Biochemist: The target is a DUF2218 domain-containing protein from Tistrella.

Target sequence: MPRSEARVVTQLGQRYMTLLCRHFRHKVPAEVTGDTARADFPWGAVARMAATPDHLQVTCTAGNPADLARTQDVIAIHLARFAFRDKPEIIWQPLPD

Starting minibinder sequence: NDFKAKFDEKTNEFSSPWGGFPILNLLNEYDLFSYKILSHEKKGDTLILIVKFHGIDFDTKKEVNGIARVTMKAKDFTAISVEVLSKN

Predicted complex (target, then binder):
Amino acid sequence: MPRSEARVVTQLGQRYMTLLCRHFRHKVPAEVTGDTARADFPWGAVARMAATPDHLQVTCTAGNPADLARTQDVIAIHLARFAFRDKPEIIWQPLPD
Amino acid sequence: NDFKAKFDEKTNEFSSPWGGFPILNLLNEYDLFSYKILSHEKKGDTLILIVKFHGIDFDTKKEVNGIARVTMKAKDFTAISVEVLSKN
């Protein structure tokens, strides 16, 4: 399955992860467990997040490249708006298979 | 890109495919229980909101009730600034 990841350098990863999940759970299953979180999108994609003190790791998985790109865009747009003060870079790297 | 928020000036409410989008984004120092947009004002290219909010401060872990002035671009709701006017 197509997969990608982004390592978002920020001191506020836990906060952004919590905010993203509270936002998404209005429409989709989304859950925070400790330093990790998961959102399940209606097009079959999954976003997984893991927060550390110095970054937020995001991994997206989807059934095809177009749905992967859609999932990346959803995450990036929302995260960029939450992080309007520190404006961290969000760069997606494809993962093998 | 499917995410577009709309602001209803008659009700002082946002709508979007993903819910409460602009306010949760701009009041992001707080884990909010609730908020209400009390008023809005459009000045040229900016939208200025007065927002009553209730939540937990992410840093202090204390419960907060407050009023904030939230300033954003009117066209796309890009954040410009947030000023907490009062809290207790």

Structural biologist: All structures and changes in binding here are predicted, not measured.

Biochemist: What does F58L do, in a loop of the binder?

Structural biologist: It scores far below the starting design. The binder's Phe58 rests against Arg15, Thr18 and Leu19 on a target helix. With leucine, the binder cannot be placed reliably, so there are no new contacts to interpret. The broad ring probably covers this patch in a way the smaller side chain cannot.

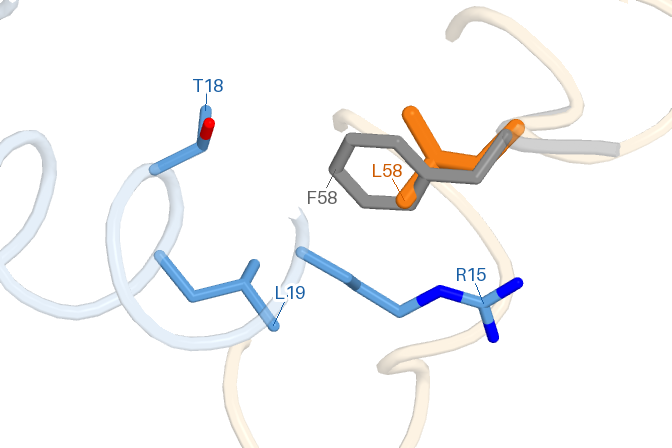
F58L laid onto the earlier design's pose, with the old side chain gray, the new one orange, and target residues Arg15, Thr18 and Leu19 blue. Here and below, any dashes link polar atoms that lie close in one sampled model; the discussion ignores those that don't recur across predictions.

Biochemist: And L26A, in the binder's first helix?

Structural biologist: That comes out ahead in the prediction and becomes the running best. Leucine lies against the target's Phe84, which alanine only grazes. However, binder Leu24 now meets target Phe82, and the backbone of binder Pro17 hydrogen-bonds to target Lys27. Less bulk may let the binder settle more closely.

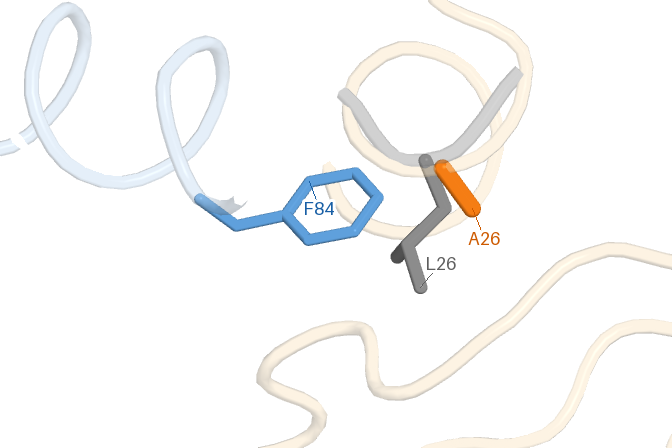
L26A beside target Phe84.

Biochemist: What about N28R, in the loop after that helix?

Structural biologist: It falls far behind the running best. Asparagine hydrogen-bonds to the target's Arg85 and Phe82 backbone. Arginine trades those bonds for packing against target Leu19, Phe82 and Phe84, while binder Leu24 and Ala79 lose their contacts. The long side chain may be too large for this site.

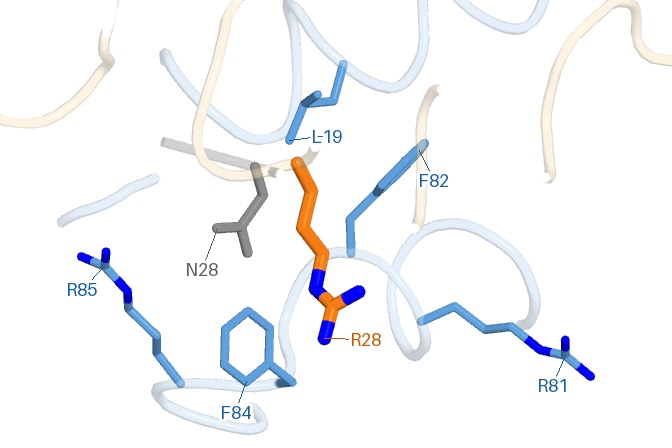
N28R with target Leu19, Phe82, Phe84 and Arg85.

Biochemist: F21Y adds a hydroxyl in the binder's first helix. How does it fare?

Structural biologist: It scores below the running best. Phenylalanine nestles among the target's His23, His78, Arg81 and Phe82. Tyrosine gains a hydrogen bond to Arg81 but loses His78 and Phe82, which suggests that accommodating the hydroxyl costs more in packing than the bond returns.

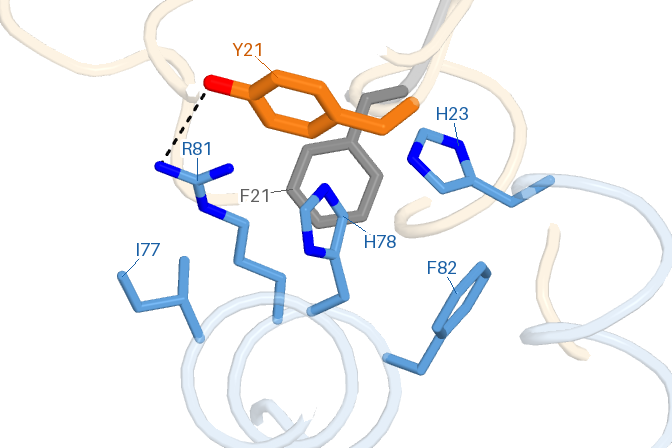
F21Y among target His23, His78, Arg81 and Phe82.

Biochemist: And L24M+N25A, in the same helix?

Structural biologist: The pair scores above the running best and is carried forward. Methionine keeps leucine's contact with target Phe82 and also reaches Arg22 and His23. Alanine gives up asparagine's hydrogen bond to target Arg81 but still sits against Arg81 and Phe82. Methionine's flexible reach could explain the gain, though neither substitution is seen alone.

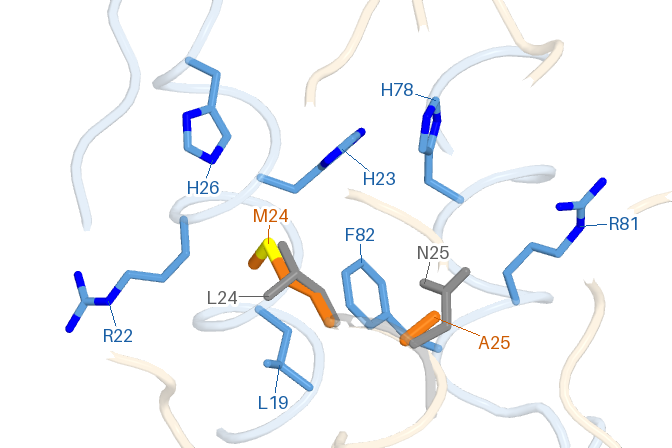
L24M+N25A with target Arg22, His23, Arg81 and Phe82.

Biochemist: What happens with two tyrosines, M24Y+N28Y?

Structural biologist: This variant comes out behind. Binder Tyr24 merely brushes target Phe82 and loses methionine's contacts with Arg22 and His23. Binder Tyr28 leans on target Arg15, Phe84 and Arg85 without asparagine's hydrogen bonds. Either loss could be responsible.

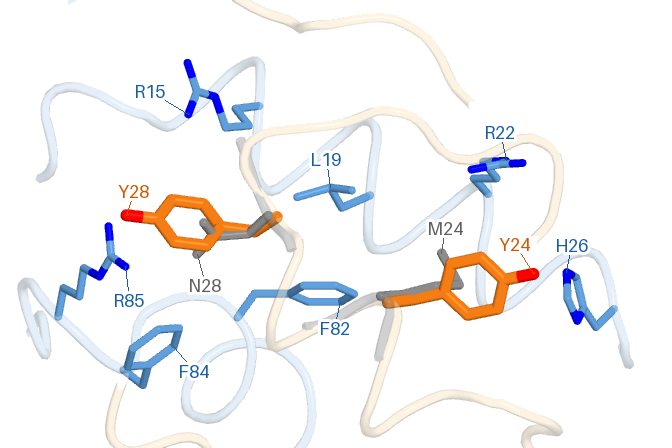
M24Y+N28Y with target Arg15, Arg22, Phe82, Phe84 and Arg85.

Biochemist: How about T78Q+V82S, in a binder loop and the fourth strand?

Structural biologist: It comes out ahead and becomes the running best. Glutamine, like threonine, touches and hydrogen-bonds to target Arg81. Serine hydrogen-bonds to target Arg85, which valine hardly contacts. A hydroxyl is a natural partner for arginine, but the credit belongs to the pair.

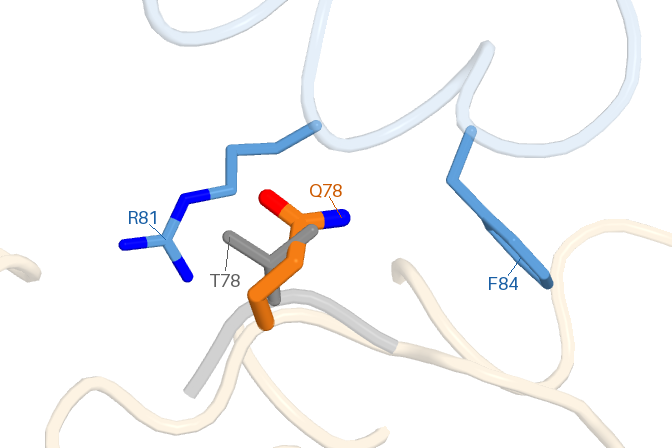
T78Q with target Arg81 and Phe84.

Biochemist: Back in the first helix, what does F21L+A25R do?

Structural biologist: It scores below the running best. Leucine retains target His23 and Phe82 but loses His78 and Arg81. Binder Arg25 keeps alanine's contacts while placing a positive charge near target Arg81. Thinner packing and repulsion may both contribute, despite a new salt bridge between binder Glu29 and target Arg85.

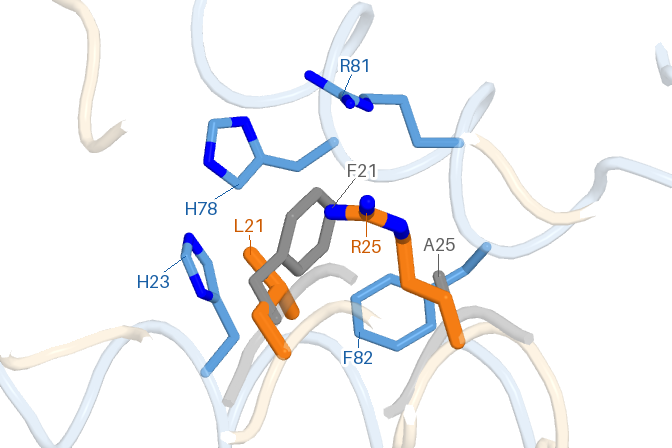
F21L+A25R with target His23, His78, Arg81 and Phe82.

Biochemist: And A26K, one position along?

Structural biologist: The prediction puts it far behind. Lysine, like alanine, only skims target Phe84 and Arg85. Binder Gln78 loses its hydrogen bond to target Arg81, while binder Glu29 pairs with target Arg85. These small shifts don't explain so large a drop, though added bulk or positive charge might.

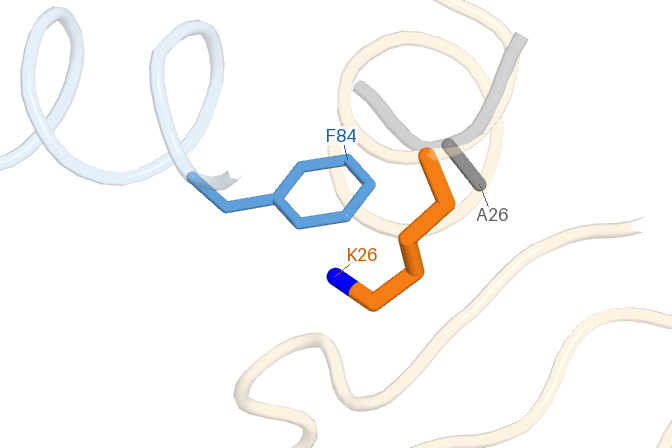
A26K beside target Phe84.

Biochemist: What about lysine in a binder loop, A79K?

Structural biologist: That scores far below the running best. Both side chains contact target Phe84, but binder Ser82 loses its hydrogen bond to target Arg85. A long, positive side chain plausibly fits poorly against a hydrophobic ring with target arginines nearby.

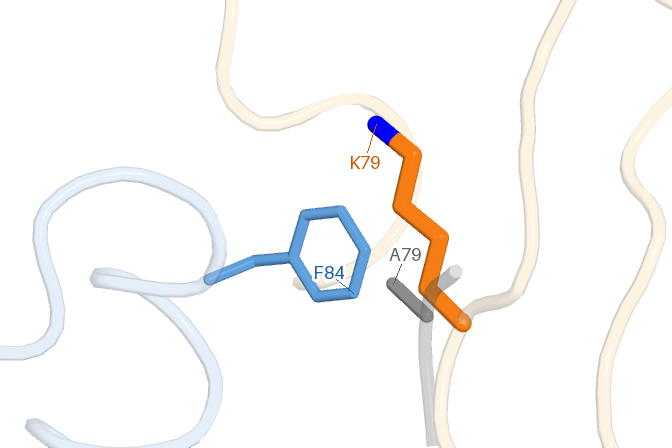
A79K beside target Phe84.

Biochemist: How does F21I compare?

Structural biologist: It comes out about level, so the running best keeps Phe21. Isoleucine reaches the same target residues, His23, His78, Arg81 and Phe82, although binder Gln78 loses its hydrogen bond to Arg81. The site apparently needs hydrophobic packing more than an aromatic ring.

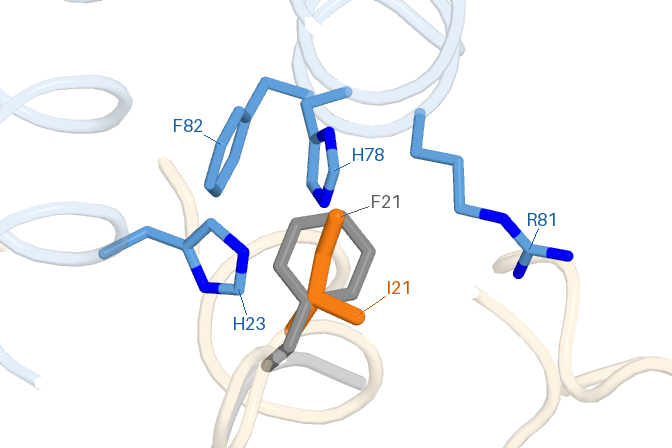
F21I among target His23, His78, Arg81 and Phe82.

Biochemist: And W18F+N28W, both in binder loops?

Structural biologist: They land far behind the running best. Binder Trp18 lies against target His23, Phe24 and Lys27, whereas phenylalanine meets target Trp43 and bonds to His23 through its own backbone. Binder Trp28 spreads over target Leu12, Arg15, Tyr16 and Arg85 without asparagine's hydrogen bonds. Binder Gln78 and Ser82 lose theirs too. The cost of W18F alone is unknown.

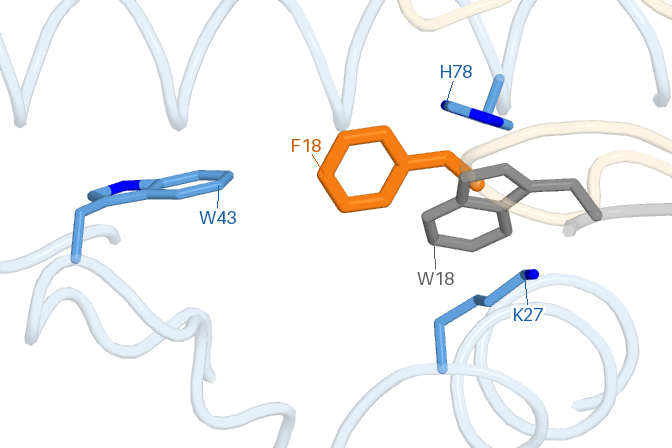
W18F, with the old binder laid onto the new pose, near target Lys27, Trp43 and His78.

Biochemist: D31A removes a charge from the binder's first strand. What follows?

Structural biologist: It scores about the same and is not kept. The salt bridge to target Arg22 disappears, but alanine rests against that arginine and the backbone of binder Leu32 hydrogen-bonds to it, which may compensate.

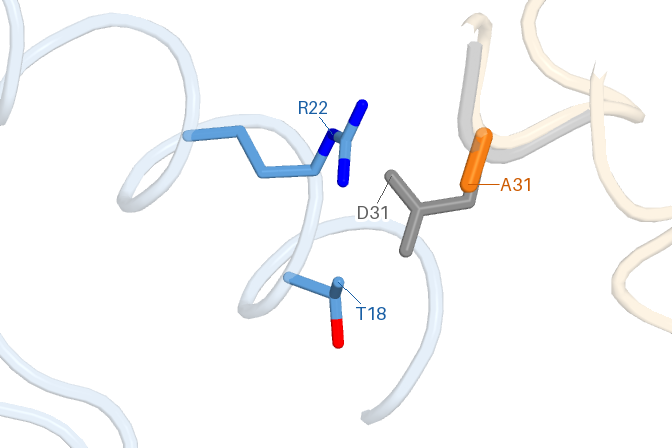
D31A with target Thr18 and Arg22.

Biochemist: What about F3Q+A26E, in the binder's N-terminal loop and first helix?

Structural biologist: The pair comes out behind in the prediction. Binder Phe3 touches target Ile77, while glutamine finds no lasting partner. Binder Glu26 makes a backbone hydrogen bond to target Arg85, but no salt bridge, and binder Gln78 loses its bond to target Arg81. The lost hydrophobic contact or the larger residue at 26 could each matter.

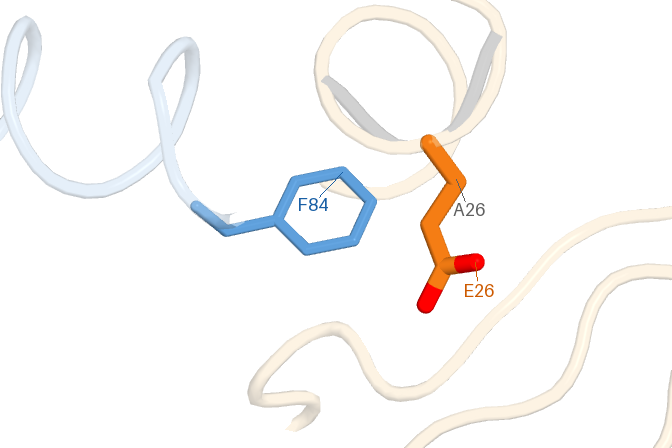
A26E beside target Phe84.

Biochemist: And the combination F21L+N28W?

Structural biologist: It scores far below the running best. This time leucine keeps all of phenylalanine's target partners. Tryptophan contacts target Leu12, Arg15, Tyr16, Phe84 and Arg85, but the hydrogen bonds from binder positions 28, 78 and 82 vanish. That points toward bulk at 28, without isolating it.

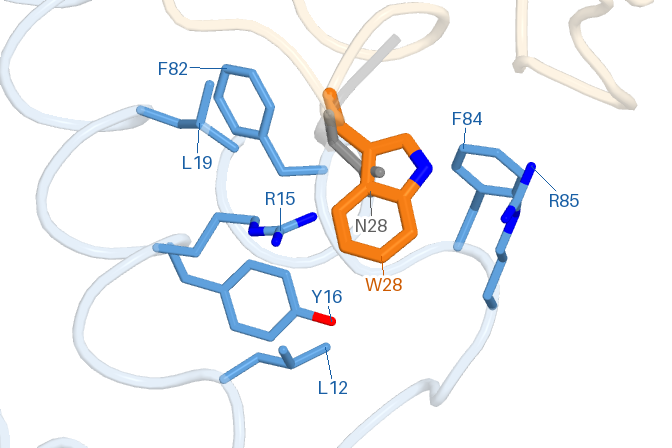
N28W with target Leu12, Arg15, Tyr16, Phe84 and Arg85.

Biochemist: What does N28S do?

Structural biologist: It is roughly level with the running best, which keeps Asn28. Serine preserves the hydrogen bond to the target's Phe82 backbone and loses the one to Arg85, which binder Glu29 now engages in a salt bridge. Every larger residue tried here loses that backbone bond, so a small polar side chain seems to suit the site.

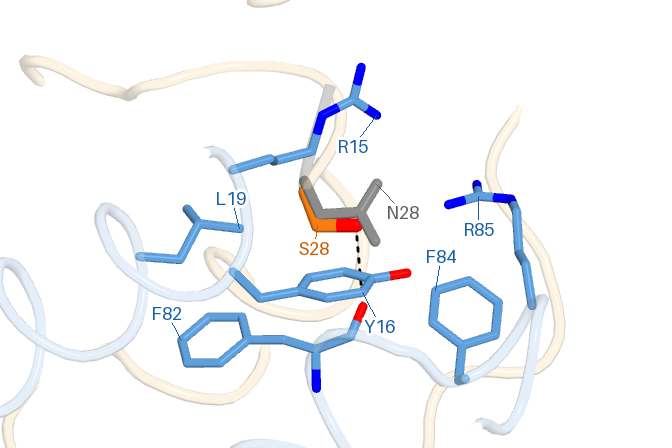
N28S with target Phe82, Phe84 and Arg85.

Biochemist: And E29D+T71V, in a binder loop and the third strand?

Structural biologist: The prediction is essentially unchanged, and neither is carried forward. Aspartate forms a salt bridge with target Arg15, where glutamate only grazes Arg15 and Arg85. Binder position 71 makes no consistent target contact with either residue. The contacts don't explain why the added bridge brings no gain.

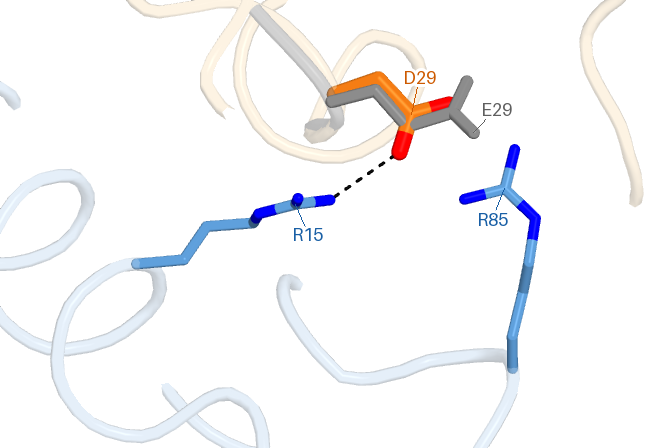
E29D with target Arg15 and Arg85.

Biochemist: Which design is best overall?

Structural biologist: The one carrying L24M+N25A+L26A+T78Q+V82S. It scores far above the start, and its interface is predicted with confidence.

Its sequence: NDFKAKFDEKTNEFSSPWGGFPIMAALNEYDLFSYKILSHEKKGDTLILIVKFHGIDFDTKKEVNGIARVTMKAKDFQAISSEVLSKN

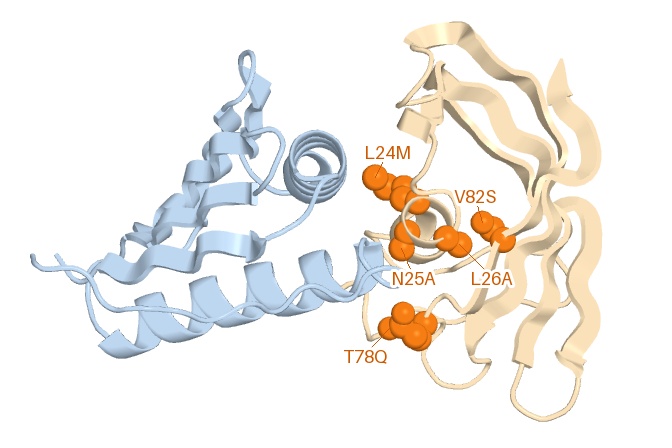
The whole final complex, with the target pale blue, the binder pale orange and side chains that differ from the start as orange spheres.

Biochemist: So what does this target want from a binder?

Structural biologist: The predictions favor hydrophobic cover for its helices. On the binder, that means phenylalanine at 58 against target Arg15, Thr18 and Leu19, and phenylalanine or isoleucine at 21 against target His23, His78, Arg81 and Phe82. The best design extends this surface with Phe3, Trp18, Met24 and Ala25, though none is varied alone. Alanine is favored at binder positions 26 and 79, near target Phe84.

They also favor a small hydrogen-bond donor, asparagine or serine, at binder position 28 for the target's Phe82 backbone. Binder Gln78 and Ser82, favored as a pair, offer polar partners to target Arg81 and Arg85. Salt bridges from binder positions 29 and 31 appear optional.

The changes to avoid, by these predictions, are shrinking binder position 58 to leucine, adding a hydroxyl to the ring at 21, crowding 28 with a large side chain, and placing long, positive residues near the target's stretch from Arg81 to Arg85.